Nanobody variants against ferrous ion uptake protein A

Target, ferrous ion uptake protein A from the Terrabacteria group: MTLDQTKPGQTFLIRSIDDPAARLAAIRFGIAEGSRASCQTVLPGGPVVVRKGKQEMALGRSLAHRITVELVEG

Starting nanobody (numbered sequentially, not by an antibody scheme): QVQLQESGGGLVQPGGSLRLSCAASGFTSNNALESWVRQAPGEGREWVSSIRVDTGTIFYADSVKGRFTIARDNVKNTLYLLMDSLKSDDTAVYYCARFDEYTERLSWGQGTQVTVSS

Computed backbone of the complex, before any changes:
């Protein structure tokens, strides 16, 4: 599934970011394959808010759609 | 840098009304989404309502539809949330947020407390 399909409260593992431009953009958020994060909030019409460790970050829907995740048990 | 400041929170009885305001400054583009998000004690953040600044398209959570109204004053750059028929489970800190599509930055205000209690 893609990151934009996650819902608030779900925890996930980043499985792949196949698009090179998306991979570069994700590095700025500290997100790479193998990263563990959670969905905090979805803002309809806007970004997905993700938490990794102590940091929150907002990923636009286009970037989130290009990130493959696997839901993990919390 | 974008600055957001909420106001208008307070203590109100069930069935009452409040108007929240969020003054926005320091942005360079209207290609943005402005939102109200609330957090009750011991709960995660719950999205309430959003408006596209560029198009005026409005979104509501099912839990507030018909009771809450989002509006924006484009001259004052102030976002409003008009809350009617308030219930105890509307008690929360209400935050405004602005997502700028060009910079892909999300900014948050400091929050304003709304307490609905008899």
């Amino acid at each position: 599934m893609t990151l934009d399909q996650t819902k608030p409260g779900q925890t996930f593992l980043i499985r792949s970011i196949d698009d090179p431009a998306a991979r570069l953009a994700a590095i700025r958020f500290g997100i790479a394959e193998g990263s563990r994060a959670s969905c905090q909030t979805v803002l309809p019409g806007g970004p997905v808010v993700v938490r990794k460790g102590k940091q929150e970050m907002a990923l636009g829907r286009s970037l989130a759609h290009r990130i493959t995740v696997e839901l993990v048990e919390g | 840098q974008v600055q957001l400041q909420e106001s208008g929170g307070g203590l109100v009885q069930p069935g009452g009304s409040l108007r929240l305001s969020c003054a926005a400054s320091g942005f360079t583009s209207n290609n943005a989404l402005e939102s109200w998000v609330r957090q009750a004690p011991g709960e995660g953040r719950e999205w309430v309502s959003s408006i596209r600044v560029d198009t005026g398209t409005i979104f509501y959570a099912d839990s507030v539809k018909g009771r809450f109204t989002i509006a924006r004053d484009n001259v004052k750059n102030t976002l409003y949330l008009l809350m009617d028929s308030l219930k105890s489970d509307d008690t929360a800190v209400y935050y405004c947020a602005r997502f700028d599509e060009y910079t892909e930055r999300l900014s948050w205000g400091q929050g304003t407390q709304v307490t609905v209690s008899s």

All structures and binding outcomes here are computed predictions from modelled interfaces, not measurements.

Trial 1. For the p.Leu33Gly + p.Arg52Pro + p.Leu106Asn variant, predicted binding is far worse than for the starting design, which remains the incumbent. In that design, binder Leu33 (CDR1) rests against target Leu43 and Gly45, binder Arg52 (CDR2) hydrogen-bonds to the backbone of target Gly45, and binder Leu106 (CDR3) meets target Leu43 and Ala58. The variant gives up a hydrogen-bond donor and two hydrophobic side chains. It cannot be placed reliably on the target, and the share of each substitution is unknown.

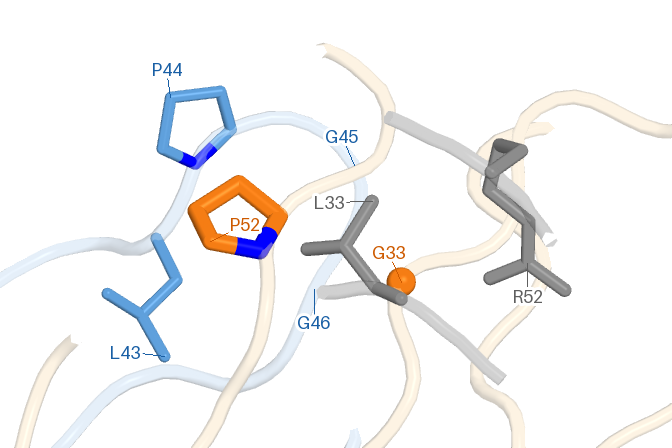
Close-up of p.Leu33Gly + p.Arg52Pro, with old side chains in gray, new ones in orange, and target Leu43, Pro44, Gly45 and Gly46 in blue. The close-ups each come from a single predicted structure, whose polar contacts are dashed; the description keeps to bonds found in a majority of the models.

Trial 2. With p.Arg52Thr, predicted affinity for the target worsens sharply, and the incumbent stays. No dependable binding geometry emerges. Arginine is long and flexible, with donor groups well suited to an exposed backbone carbonyl. Threonine is probably too short to maintain the bond to target Gly45.

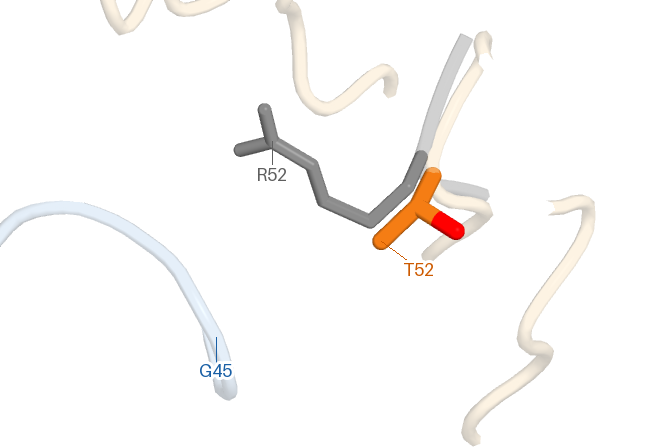
The p.Arg52Thr substitution beside target Gly45.

Trial 3. The modelled complex suggests that p.Phe59Tyr leaves binding about the same as the incumbent's, and it is not carried forward. Either ring at this CDR2 position lies against Pro44 and Gly45 in a loop of the target. The shared aromatic surface appears to make the contact, with little added by the hydroxyl.

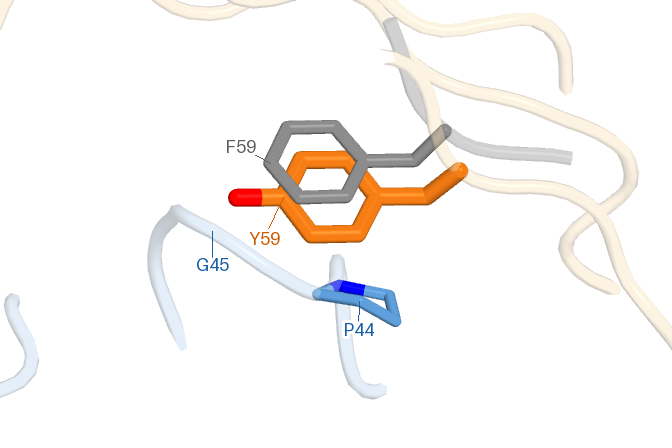
The p.Phe59Tyr substitution beside target Pro44 and Gly45.

Trial 4. For the p.Leu33Gly variant, predicted binding is better, and it becomes the incumbent. Leucine touched target Leu43 and Gly45, whereas glycine makes no lasting contact. However, binder Ser50 gains a hydrogen bond to the backbone of target Pro44, and binder Arg52 now packs against target Gly45 as well as bonding to it. Removing the side chain may let the target loop settle closer to CDR2.

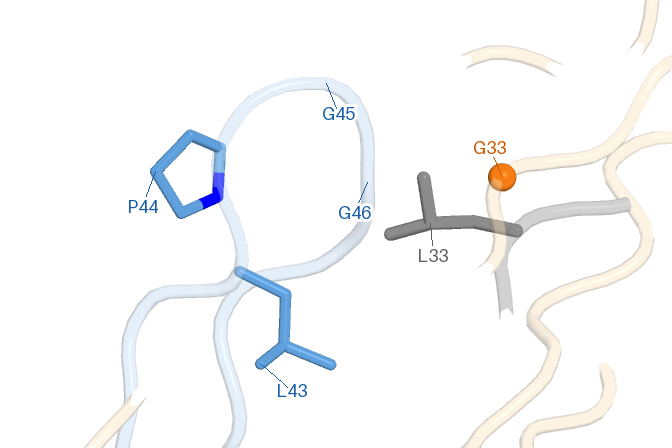
The p.Leu33Gly substitution with target Leu43, Pro44, Gly45 and Gly46.

Trial 5. With p.Gly33Gln + p.Ser35Val + p.Arg52Leu, predicted affinity falls far below that of the incumbent, which is kept. The variant has no trustworthy pose from which to read contacts. In the incumbent, binder Ser35 (CDR1) only grazes target Leu43, while binder Arg52 bonds to target Gly45. A leucine side chain cannot supply that bond, and glutamine may refill the space opened at position 33, but neither effect is isolated.

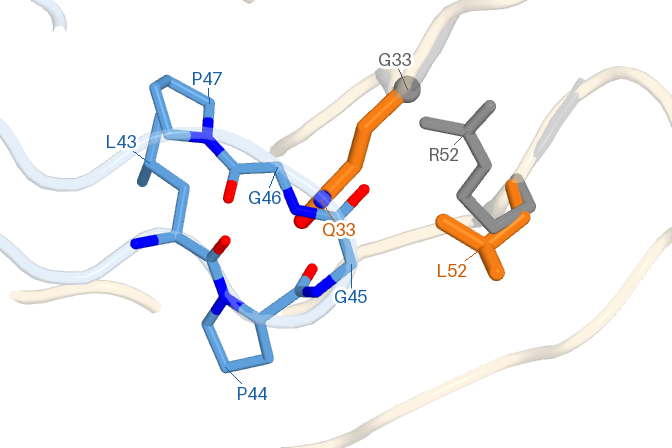
The p.Gly33Gln + p.Arg52Leu substitutions laid onto the earlier design's pose, with target Leu43 through Pro47.

Trial 6. Modelling suggests that p.Ser35Val + p.Arg52Thr + p.Leu106Tyr greatly loosens binding, so the incumbent stands. The position of the variant on the target is uncertain. Since p.Arg52Thr alone causes a large predicted loss in trial 2, it could be enough here. Tyrosine might also crowd the spot where binder Leu106 meets target Leu43 and Ala58.

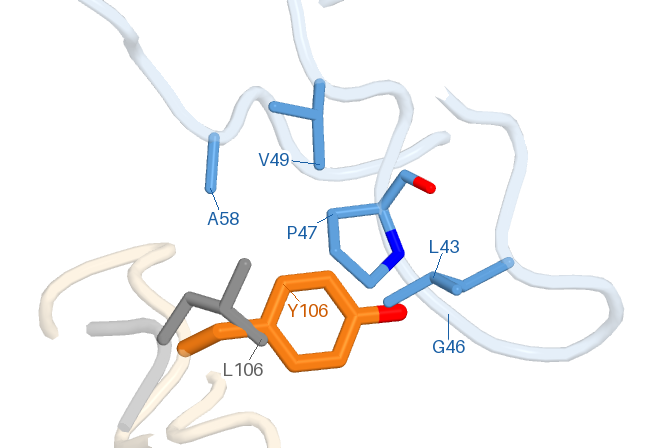
The p.Leu106Tyr substitution laid onto the earlier design's pose, with target Leu43, Gly46, Pro47, Val49 and Ala58.

Trial 7. For the p.Asp54Ser variant, predicted binding is far worse, and the incumbent is unchanged. Binder Asp54 in CDR2 has no persistent contact with the target, yet the serine variant fails to settle into a reliable complex. The contacts do not explain this. One untested possibility is that the aspartate helps organize the loop around binder Arg52.

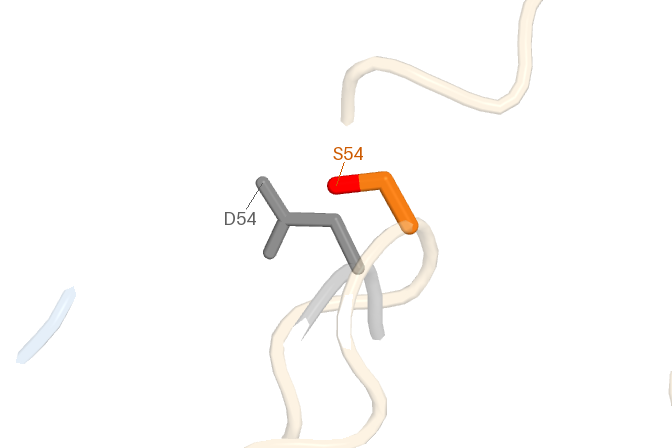
The p.Asp54Ser substitution, with no target residue near enough to draw.

Trial 8. With p.Leu106Met, predicted affinity worsens, and leucine is retained. Methionine keeps the contacts with target Leu43 and Ala58 and also reaches target Pro47, while binder Ser35 comes to rest against target Leu43. The wider contact brings no net benefit, perhaps because flexible methionine costs more to immobilize or fits this hydrophobic patch less snugly than branched leucine.

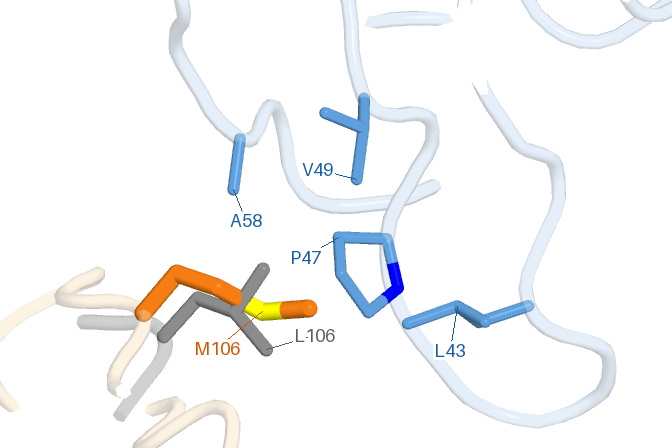
The p.Leu106Met substitution with target Leu43, Pro47, Val49 and Ala58.

Trial 9. The modelled complex suggests that p.Phe59Tyr + p.Tyr102Arg + p.Glu104Gln tightens binding, and all three pass into the new incumbent. Binder Tyr59 covers target Pro44 and Gly45 as phenylalanine did, and CDR3 position 102 has no steady contact before or after. Binder Glu104 formed a salt bridge with target Arg28, whereas the neutral glutamine only brushes target Ala58 and Gly60. Binder Leu106 also gains contact with target Pro47. Because p.Phe59Tyr alone is neutral in trial 3, a small rearrangement of CDR3 is a plausible cause, though no single substitution can be credited.

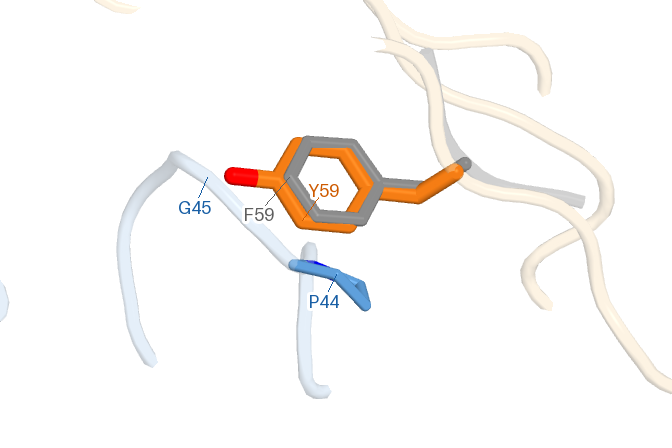
The p.Phe59Tyr substitution with target Pro44 and Gly45.

Trial 10. For the p.Asn31Ser + p.Ala32Thr + p.Thr103Ser variant, predicted binding is worse, and the incumbent stays. Neither the two CDR1 positions nor the CDR3 position engages the target steadily in either design. The only contact gained is between binder Gln104 and target Phe29, which leaves the decline unexplained.

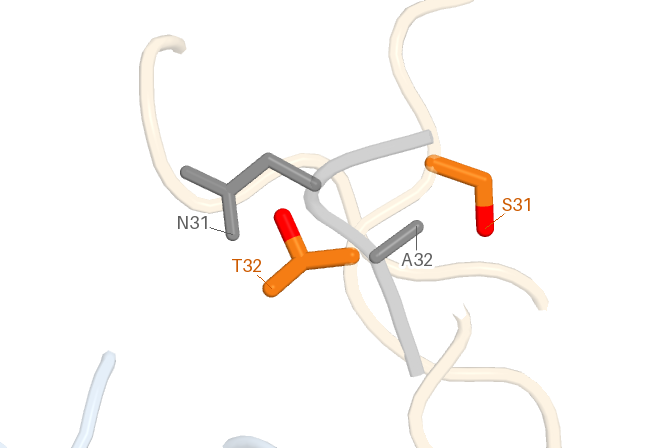
The p.Asn31Ser + p.Ala32Thr substitutions, with no target residue near enough to draw.

Trial 11. With p.Asp54Ser + p.Arg102Asp + p.Arg105Ile, predicted affinity drops steeply, and none is kept. These positions make no stable target contact before or after, but packing is lost elsewhere: binder Arg52 no longer lies against target Gly45, and binder Leu106 leaves target Leu43 and Pro47. The effect seems indirect, perhaps through loop shape or charge. Trial 7 suggests that p.Asp54Ser could account for much of it.

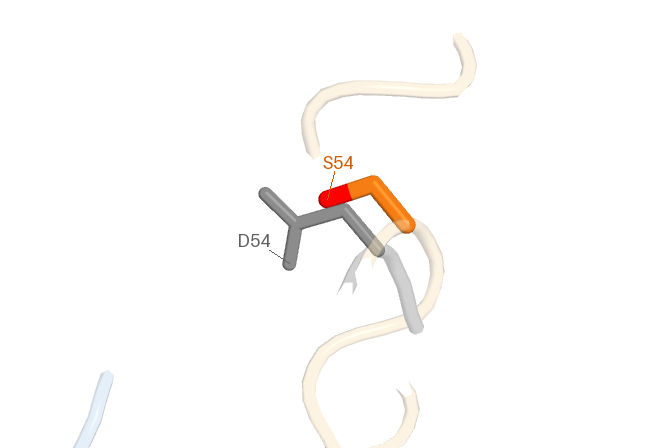
The p.Asp54Ser substitution, with no target residue close enough to appear.

Trial 12. The modelled complex suggests that p.Phe99Trp tightens binding relative to the incumbent, which it replaces. Phenylalanine at this CDR3 position sat against target Pro47, Ala58 and Gly60. Tryptophan keeps those contacts and extends to target Gly46 and Leu59. Glycine and alanine leave the target's backbone accessible, and the broader indole ring probably covers that surface more completely.

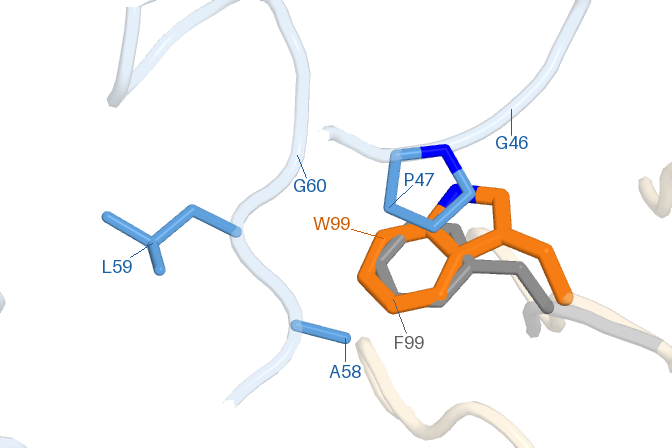
The p.Phe99Trp substitution with target Gly46, Pro47, Ala58, Leu59 and Gly60.

Trial 13. For the p.Arg52Phe + p.Trp99Phe + p.Leu106Ile variant, predicted binding is far worse, and the incumbent holds. No credible arrangement of the complex is found. Phenylalanine at binder position 52 has no side-chain donor for target Gly45, and at position 99 it undoes the gain of trial 12. Isoleucine changes the shape offered to target Leu43, Pro47 and Ala58, but its own effect cannot be separated.

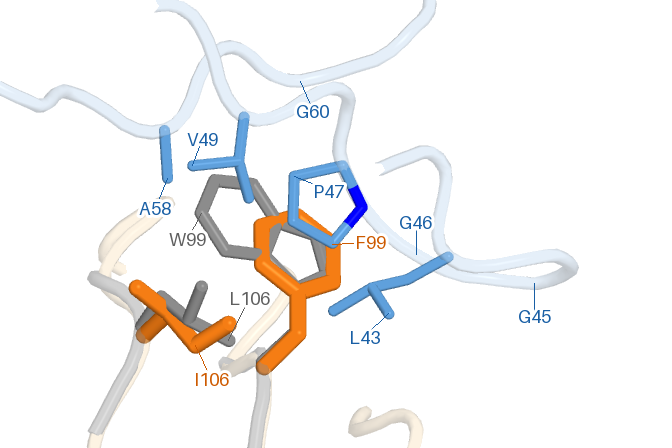
The p.Trp99Phe + p.Leu106Ile substitutions laid onto the earlier design's pose, with target residues including Leu43, Pro47, Ala58 and Gly60.

Trial 14. With p.Ser50Arg, predicted affinity worsens greatly, and serine stays at this CDR2 position. Serine bonded to the backbone of target Pro44, while arginine bonds to the backbones of both target Pro44 and Gly45 and lies against the latter. In exchange, binder Arg52 loses its bond and packing with target Gly45, and binder Tyr59 loses target Pro44. The new arginine appears to displace neighbours that contribute more than it does.

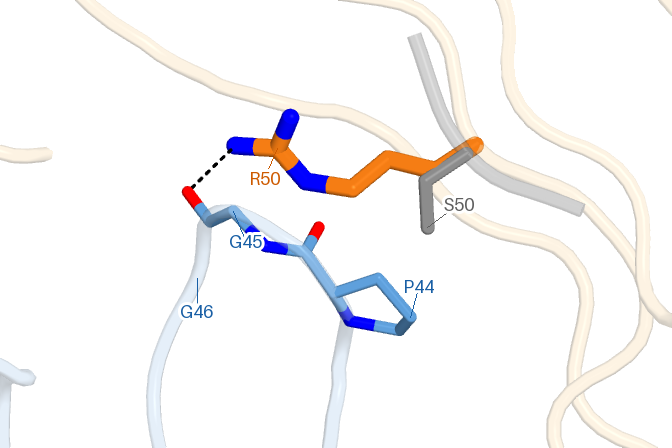
The p.Ser50Arg substitution with target Pro44, Gly45 and Gly46.

Trial 15. Modelling suggests that p.Leu106Gly greatly loosens binding, leaving the incumbent in place. Leucine sat against target Leu43, Pro47 and Ala58, and without it the binder has no well-defined position on the target. Glycine probably leaves this hydrophobic patch uncovered and may also make CDR3 more mobile.

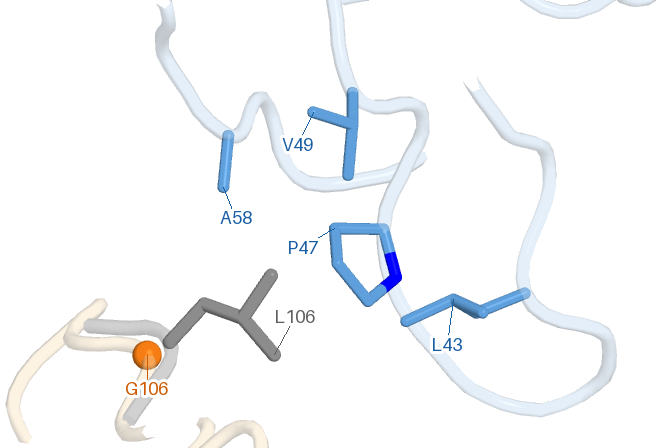
The p.Leu106Gly substitution laid onto the earlier design's pose, with target Leu43, Pro47, Val49 and Ala58.

Trial 16. For the p.Ser35Ile + p.Tyr59Ile + p.Trp99Arg variant, predicted binding is far worse, and the incumbent is retained. The complex is too uncertain to assign contacts. The binder loses one ring from target Pro44 and Gly45 and another from the largely nonpolar surface around target Pro47 and Ala58, where arginine's charge is probably unwelcome. Isoleucine also adds bulk near target Leu43. Any of these changes could contribute.

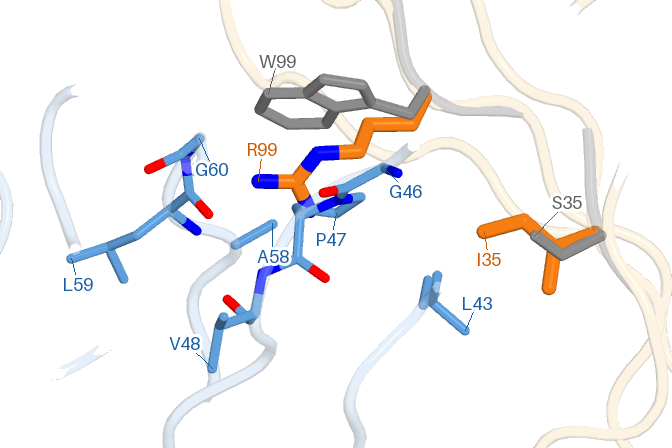
The p.Ser35Ile + p.Trp99Arg substitutions laid onto the earlier design's pose, with target residues including Leu43, Pro47, Ala58 and Gly60.

Trial 17. With p.Arg52Ser + p.Tyr59Val + p.Glu101Thr, predicted affinity is much lower, and the incumbent stays. No convincing pose results. All three original side chains meet target Gly45, although binder Glu101 (CDR3) only skims it. Shortening them together plausibly leaves the target loop without the bond from binder Arg52 or the ring of binder Tyr59.

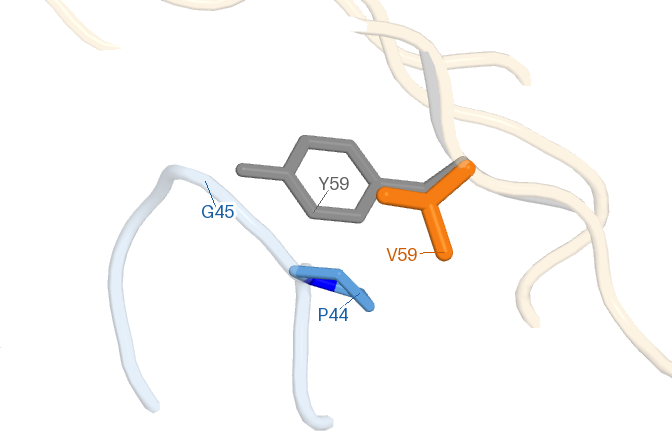
The p.Tyr59Val substitution laid onto the earlier design's pose, with target Pro44 and Gly45.

Trial 18. The modelled complex suggests that p.Arg52Lys loosens binding, so arginine is kept. Lysine preserves the positive charge and the hydrogen bond to target Gly45, which may be why the loss is smaller than with threonine. However, it no longer packs against that residue, and binder Ser50 loses its bond to target Pro44. Arginine's flat guanidinium group seems to provide a fit that charge and reach alone do not.

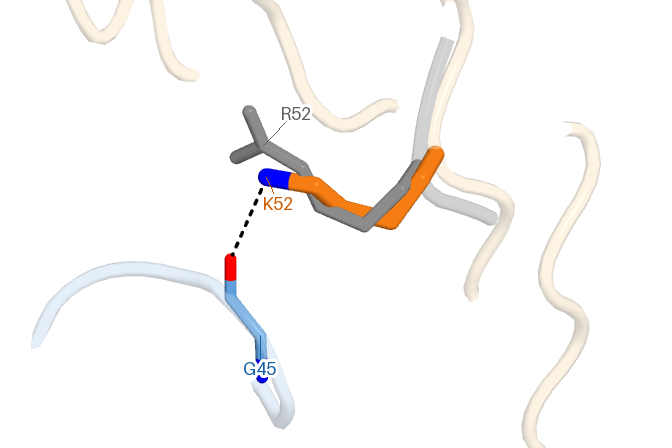
The p.Arg52Lys substitution beside target Gly45.

Trial 19. For the p.Trp99Ser variant, predicted binding is far worse, and the incumbent stands. Tryptophan spanned target Gly46, Pro47, Ala58, Leu59 and Gly60, while the serine variant cannot be positioned with confidence. A small polar side chain presumably covers little of this surface, consistent with the predicted preference for tryptophan over phenylalanine.

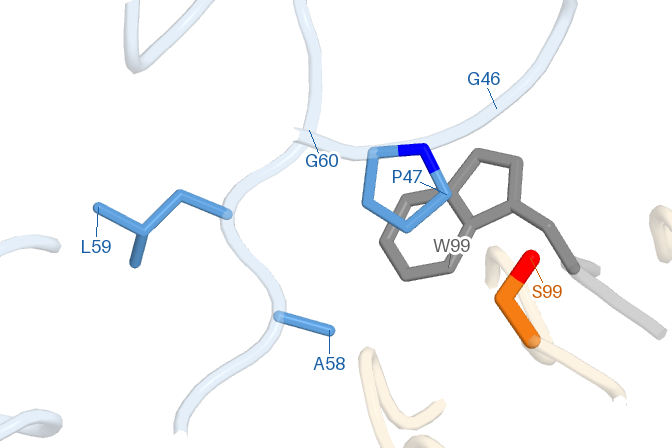
The p.Trp99Ser substitution with target Gly46, Pro47, Ala58, Leu59 and Gly60.

The best design overall is the incumbent from trial 12, which carries p.Leu33Gly + p.Phe59Tyr + p.Phe99Trp + p.Tyr102Arg + p.Glu104Gln. It is predicted to bind far better than the starting design, and its interface is modelled with confidence.

Final nanobody: QVQLQESGGGLVQPGGSLRLSCAASGFTSNNAGESWVRQAPGEGREWVSSIRVDTGTIYYADSVKGRFTIARDNVKNTLYLLMDSLKSDDTAVYYCARWDERTQRLSWGQGTQVTVSS

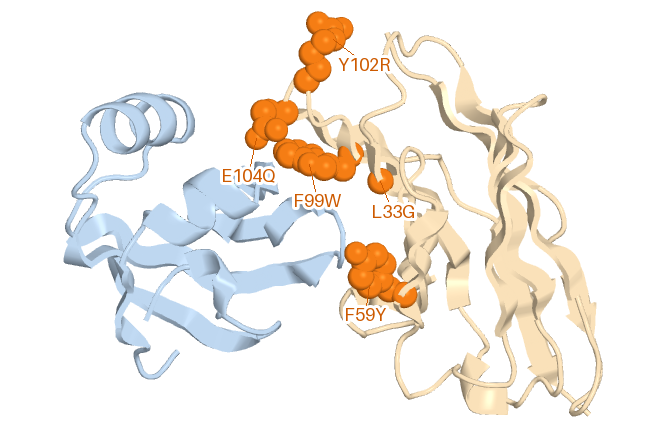
The whole final complex, with the target in pale blue, the binder in pale orange and side chains that differ from the start as orange spheres.

The predictions favor a binder that hydrogen-bonds to the backbone of the target's Pro44–Gly45 loop and covers the nonpolar strand surface beside it. At the loop, they favor arginine at binder position 52, a small serine at 50, either phenylalanine or tyrosine at 59, and glycine at 33, apparently to leave room. On the strands, they favor broad, aromatic tryptophan at binder position 99 and leucine at 106, together covering the area around target Leu43, Pro47 and Ala58. In the framework, binder Trp47 rests against target Leu43 and Pro44, and binder Arg45 forms a salt bridge with target Glu56, though neither position is varied.

The predictions argue against small side chains at binder positions 52, 99 and 106, and even against the conservative choices of lysine at 52 and methionine at 106. They also disfavor arginine at 50, which gains contacts at its neighbours' expense. Binder Asp54 is best kept, although it has no steady contact with the target.